# Fitting a nanobody to a FabA/FabZ dehydratase

A surface that mixes exposed hydrocarbon with charged groups poses a chemical problem: a binder has to cover the greasy parts without stranding the charges away from water. The target here, a FabA/FabZ beta-hydroxyacyl-(acyl-carrier-protein) dehydratase from Pseudomonadota, presented such a surface. All structures and binding effects described here were computed, and none was measured.

Target sequence: MADFHWIVPNDHPAFAGHFPGKPIVPGVVLLDRAILFAEQLLGQPNLAWQVGNAKFFSPVGPAENLIFALEAKASGSIAFTVRTADRDVASGSLKPPTP

Starting nanobody: EVQLVESGGGLVQPGGSLRLSCAASGFTFNGNTRIHWVRRAPGKGEELVARILLGSGGTYYADSVKGRFTISADISKNTAYLQMNSLRVEDTAVYYCARAVFRFSGGTITVGIDHWGQGTLVTVSS

Modelled complex:
Amino acid sequence: MADFHWIVPNDHPAFAGHFPGKPIVPGVVLLDRAILFAEQLLGQPNLAWQVGNAKFFSPVGPAENLIFALEAKASGSIAFTVRTADRDVASGSLKPPTP
Amino acid sequence: EVQLVESGGGLVQPGGSLRLSCAASGFTFNGNTRIHWVRRAPGKGEELVARILLGSGGTYYADSVKGRFTISADISKNTAYLQMNSLRVEDTAVYYCARAVFRFSGGTITVGIDHWGQGTLVTVSS
């Protein structure tokens, strides 16, 4: 079990124009970050991943401090949850391809 | 036909700089696209050097290149870049640009590289 922190950038150019008036982090951005942390947990990058049971509970905006909790399972998958200090944001599992 | 064409490699002295380009054709960059720079040094496996998710501009860098390399993309030119500064001999490798896409099918989400460029050789030597 490992916790990873990510503060959502305020001024990232990719947020401009995506949700005018209320910038919201797209779901694939959260998945990309979960994968990045999973690669850190495993100590090496994998170039392909399967995401299982992805659920998105709450939108996330700029400057929020996100906590990604990752747990490697005996099956070889990695469970993740994403939260702020006081709410759940997302959850799912990550599986690298079988060799 | 999807193609990724790298350019900008060459011979450079330690401490020098190079800018690699990855020109894409046959598809248009979009928010679900990840662009990877992967390098393969002689006698070594592949190392993910840098990655950018185009929808967010979110980046990853290998520890070995942090602070020295910068990945970027120009969506209007359908081109990604790797700016390599303060080059070291250990940066010598063939550098590949690769596309990975988040795909949504039957409640399953996958992401993986589906197209590779031909590679461009970077040699750092005095």

Residues are numbered sequentially along each chain, not by an antibody scheme. Initially, the nanobody's CDR1 and CDR2 loops met the target helix spanning Val28 to Glu39, while CDR3 paired with a strand at target Trp49 and Val51. Each candidate added mutations to the best nanobody so far, called the baseline.

## N32A/L53Y/S56N

Binder Asn32 grazed target Val28, Leu53 lay against target Val28, Val29 and Asp32, and Ser56 touched target Val29 and made a backbone hydrogen bond to His12. The mutant was predicted to bind far less avidly than the baseline. It had no reliable pose, so contacts could not explain the loss.

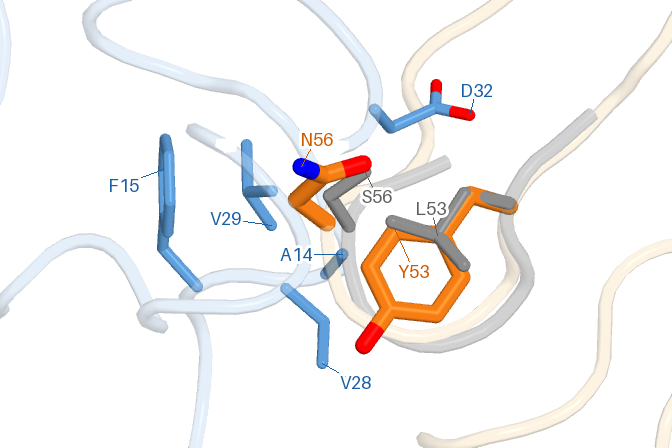
S56N and L53Y overlaid on the baseline pose near target Val28, Val29 and Asp32, with old side chains gray, new ones orange and target residues blue. These views use one predicted model apiece and draw its polar contacts as dashes; the discussion ignores those that don't recur across predictions.

## L53K/S56H/T108W

This candidate changed binder Leu53 and Ser56, both beside target Val29, and Thr108, which rested on target Gln50. Binding dropped, per the model. No dependable pose emerged, though lysine's charge may have been unwelcome beside the valines.

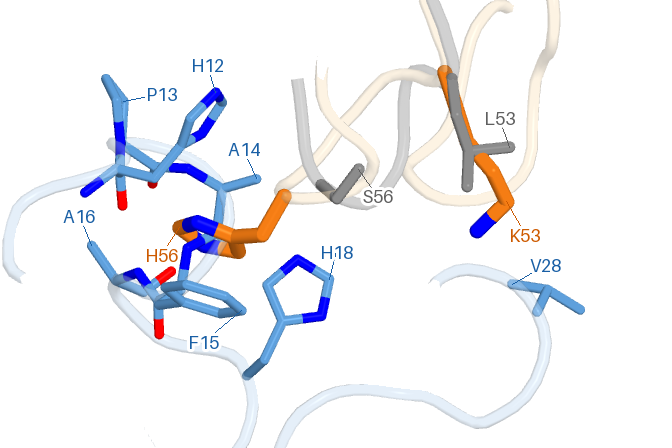
S56H and L53K overlaid on the baseline pose near target His12, Ala14 and Val28.

## L53E/T59N

Binder Leu53 covered the target's two valines and Asp32, while Thr59 only brushed target Arg33. Introducing L53E/T59N was expected to lower binding. The geometry was uncertain, but a carboxylate near Asp32 could have been repelled.

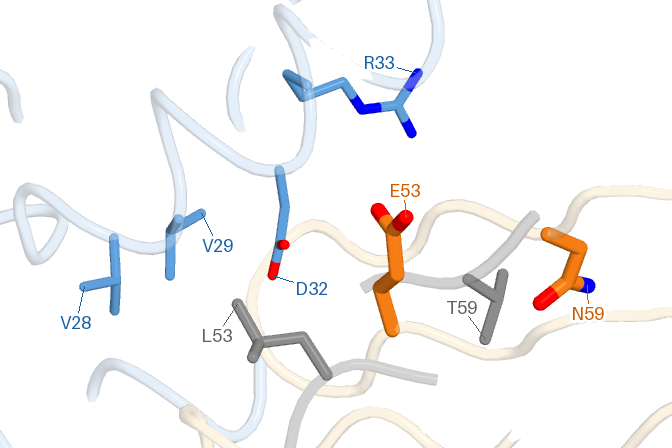
L53E and T59N with target Val28, Val29, Asp32 and Arg33.

## R34G/L53K/I113L

Binder Arg34 formed a salt bridge with target Asp32, Leu53 covered the nearby valines, and Ile113 leaned on target Leu47. The mutant was predicted to bind much more weakly. It could not be placed with confidence; losing an ion pair while charging a hydrophobic contact plausibly contributed.

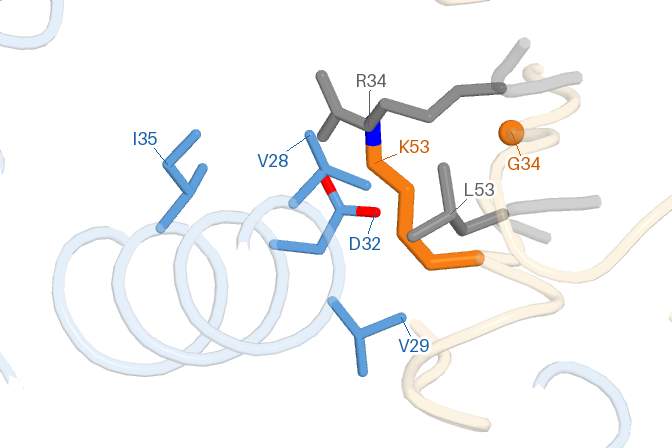
L53K and R34G with target Val28, Val29, Asp32 and Ile35.

## R34Y/S56T/A100S

These mutations replaced binder Arg34, paired with target Asp32; Ser56, beside target His12 and Val29; and Ala100, which had no lasting contact. Modelled binding rose, and this candidate became the baseline.

Tyr34 lay against Asp32 and hydrogen-bonded to it. Thr56 kept serine's contacts and added target Ala14, while Ser100 stayed unengaged. The new packing may have outweighed two lost contacts, binder Phe102 with Asp32 and binder Trp116 with target Leu47. Apparently this carboxylate could accept a neutral partner.

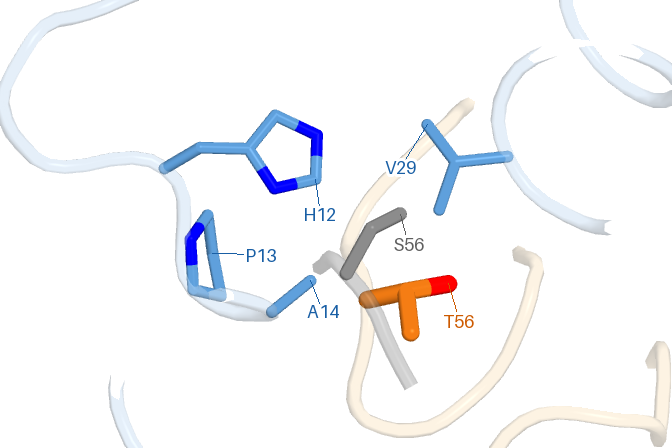
S56T with target His12, Pro13, Ala14 and Val29.

## L53I/T59V/I113W

Binder Leu53 still sat on the target's valines and Asp32, Thr59 now skimmed target Leu36, and Ile113 met target Leu47. Introducing these mutations was predicted to lower binding sharply. No trustworthy pose was available to explain it. All three replacements were hydrophobic, suggesting that shape mattered too.

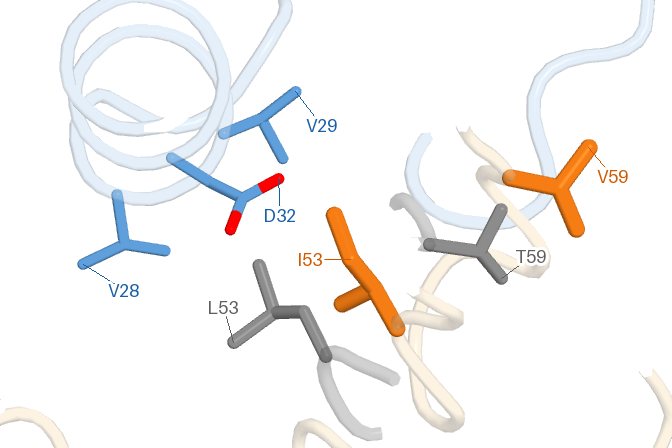
L53I and T59V with target Val28, Val29 and Asp32.

## N32L/L53F/T56S

Binder Asn32 hardly reached target Val28, Leu53 covered target Val28, Val29 and Asp32, and Thr56 contacted target His12, Ala14 and Val29. The mutant was expected to bind more avidly, and it became the baseline.

Leu32 now settled against Val28, and Phe53 kept leucine's partners. Ser56 retained Val29 and traded its other contacts for a hydrogen bond to Asp32, while binder Tyr60 lost target Leu36. Fuller coverage of the valines probably helped, although no mutation was tested alone.

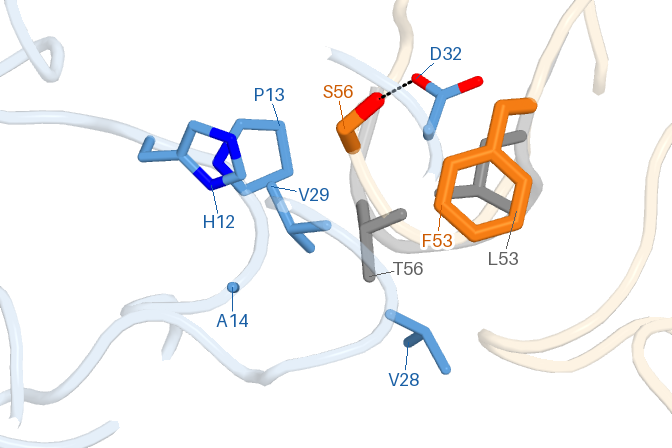
L53F and T56S with target His12, Val28, Val29 and Asp32.

## S100A/T108G

Binder Ser100 had no stable partner, and Thr108 rested on target Gln50. With both mutated, computed binding held about steady, and the baseline was kept. Gly108 gave up the Gln50 contact, which therefore seemed to contribute little.

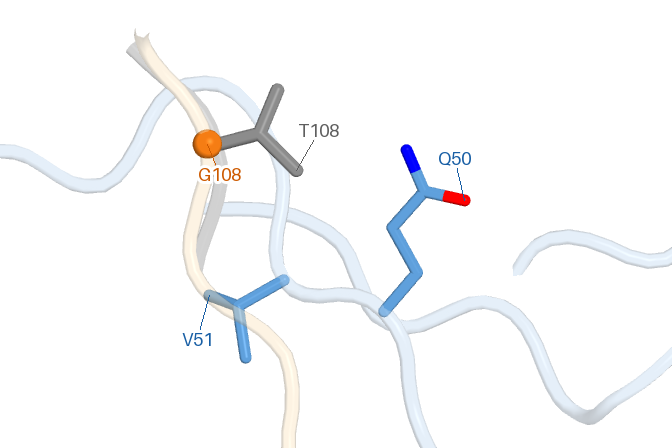
T108G with target Gln50 and Val51.

## R51K/S56N/G107N

Binder Arg51 formed a salt bridge with target Glu39, Ser56 engaged target Val29 and Asp32, and Gly107 had no regular contact. Introducing these mutations lowered predicted binding.

Lys51 preserved the bridge, and Asn107 merely grazed target Val51. Asn56 touched target His12 and Val29 but lacked the hydrogen bond to Asp32, one possible source of the decline.

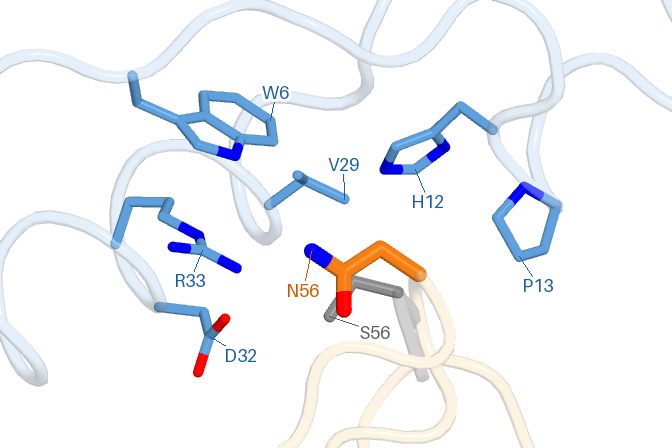
S56N with target His12, Val29 and Asp32.

## Y34H/F53K/G107I

Binder Tyr34 hydrogen-bonded to target Asp32, Phe53 covered that residue and the valines, and Gly107 remained free. The mutant was predicted to bind far less avidly. Its pose was unresolved, as with the earlier candidates carrying Lys53, which again suggested a poor site for charge.

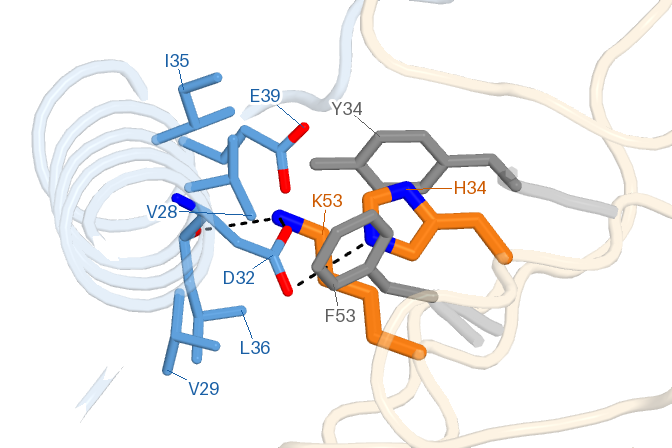
F53K and Y34H with target Val28, Val29, Asp32 and Ile35.

## S56W/G58S

Binder Ser56 touched target Val29 and hydrogen-bonded to Asp32, whereas Gly58 had no persistent contact. Binding rose in the model, and both mutations entered the baseline.

Trp56 spread across target Trp6, Pro9, His12, Ala14, Phe15, Pro26 and Val29, with a backbone hydrogen bond to His12. Ser58 took over the bond to Asp32. The pair probably divided the work, with the indole covering a largely nonpolar patch and the hydroxyl satisfying the carboxylate.

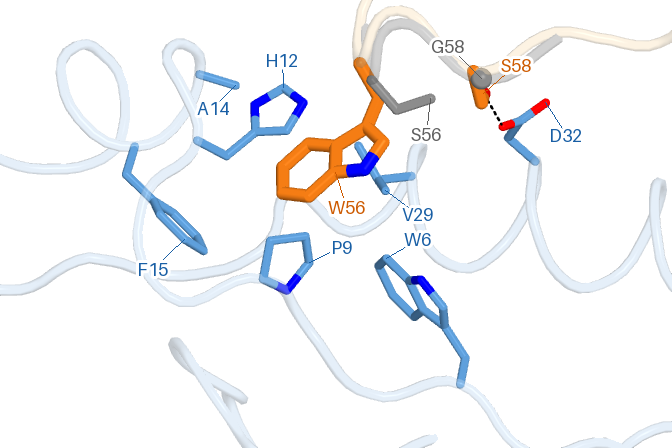
S56W and G58S with target Trp6, Pro9, His12, Phe15 and Asp32.

## Y34W/W56D/S100A

Binder Tyr34 bonded to target Asp32, Trp56 covered the nonpolar patch, and Ser100 lacked a steady partner. Introducing these mutations was expected to weaken binding greatly.

Trp34 met target Ile35 instead of Asp32, and binder Phe53 lost target Val28. Asp56 hydrogen-bonded to target His12 and formed a salt bridge with Arg33, but sat close to the negative Asp32. Lost packing and repulsion likely outweighed the new ion pair.

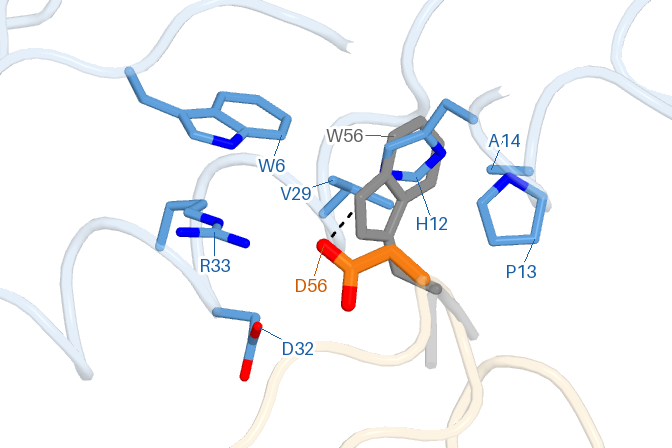
W56D with target Trp6, His12, Asp32 and Arg33.

## F53K/W56S

Binder Phe53 covered the target's valines, and Trp56 the adjoining patch. The mutant was predicted to bind much less tightly. No credible pose was found, but removing both rings presumably sacrificed much of CDR2's hydrophobic contact.

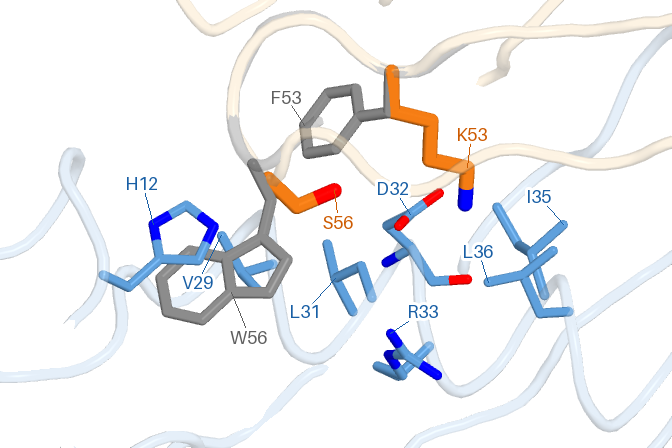
W56S and F53K overlaid on the baseline pose near target His12, Val29 and Asp32.

## Y34H/G55F

Binder Tyr34 both packed against and hydrogen-bonded to target Asp32, while Gly55 lightly touched target Ala14 and Val29. With these mutations, modelled binding fell.

His34 kept the bond but lost the packing. Phe55 met target Ala14, Pro26 and Val29, and binder Phe102 regained Asp32, so contacts did not readily explain the decline. Losing tyrosine's fit or glycine's backbone freedom may have mattered.

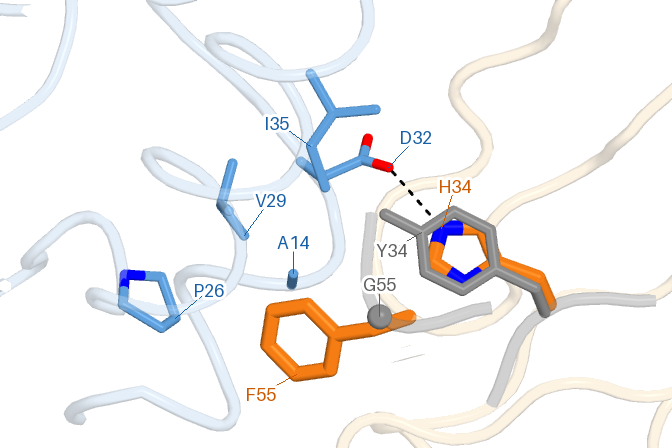
G55F and Y34H with target Ala14, Pro26, Val29 and Asp32.

## F102H/I113N

Binder Phe102 lay against target Val28, Leu31 and Ile35, and Ile113 held target Leu47 through packing and a backbone hydrogen bond. Introducing F102H/I113N was predicted to lower binding steeply.

His102 lost Ile35, and Asn113 scarcely reached Leu47. The more polar side chains were probably poor matches for these aliphatic surfaces.

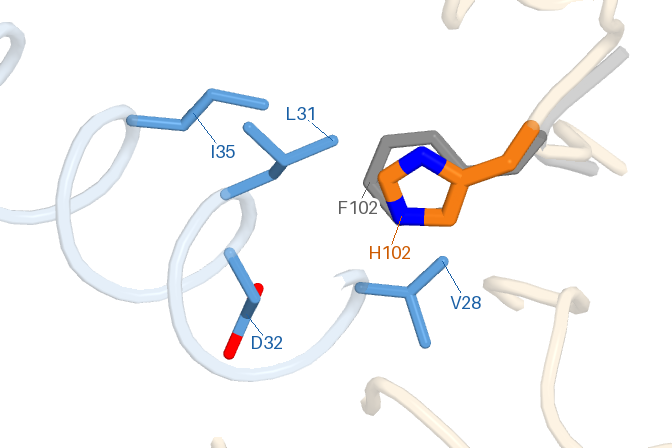
F102H with target Val28, Leu31, Asp32 and Ile35.

## W56D/S58G

Binder Trp56 spanned the patch around target Phe15, and Ser58 hydrogen-bonded to target Asp32. The mutant was expected to bind less avidly than the baseline.

Asp56 bonded to target His12 and touched Val29, but left most of the patch bare and brought a like charge near Asp32. Gly58 made no lasting contact. Either change could have contributed.

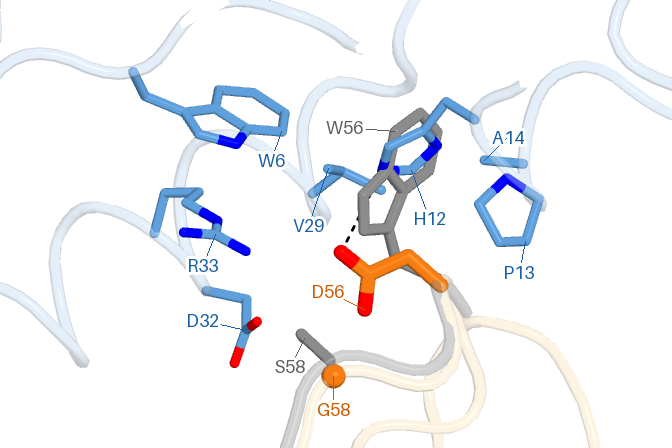
W56D and S58G with target Trp6, His12, Val29 and Asp32.

## The resulting design: N32L/R34Y/L53F/S56W/G58S/A100S

The best design overall was the baseline established by S56W/G58S. It was predicted to bind far better than the starting nanobody, with moderate confidence in its modelled interface.

Final nanobody: EVQLVESGGGLVQPGGSLRLSCAASGFTFNGLTYIHWVRRAPGKGEELVARIFLGWGSTYYADSVKGRFTISADISKNTAYLQMNSLRVEDTAVYYCARSVFRFSGGTITVGIDHWGQGTLVTVSS

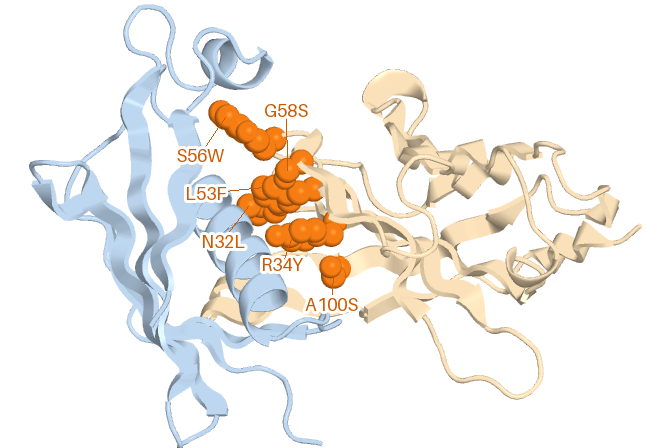
The final complex, with the target pale blue, the binder pale orange and side chains that differ from the start as orange spheres.

## What the predictions favored

The predictions favored hydrophobic cover for the target's nonpolar surfaces: binder Leu32 and Phe53 on the valines, Trp56 across the patch around target Phe15, Phe102 against target Leu31 and Ile35, and Ile113 on target Leu47. They paired this with neutral hydrogen-bond donors, binder Tyr34 and Ser58, for target Asp32. The best design also retained binder Arg51 opposite target Glu39, and the backbone pairing of binder Ile109 and Val111 with the target strand.

They disfavored candidates with charge at binder position 53, aspartate at 56, histidine or tryptophan in place of Tyr34, or polar replacements at 102 and 113. Bulk or greasiness alone was insufficient, since candidates carrying Tyr53, Ile53 or Phe55 also lost ground. Because mutations always came in groups, these preferences remained inferences, but together they pointed to well-fitted nonpolar side chains around a carboxylate supplied with hydrogen bonds.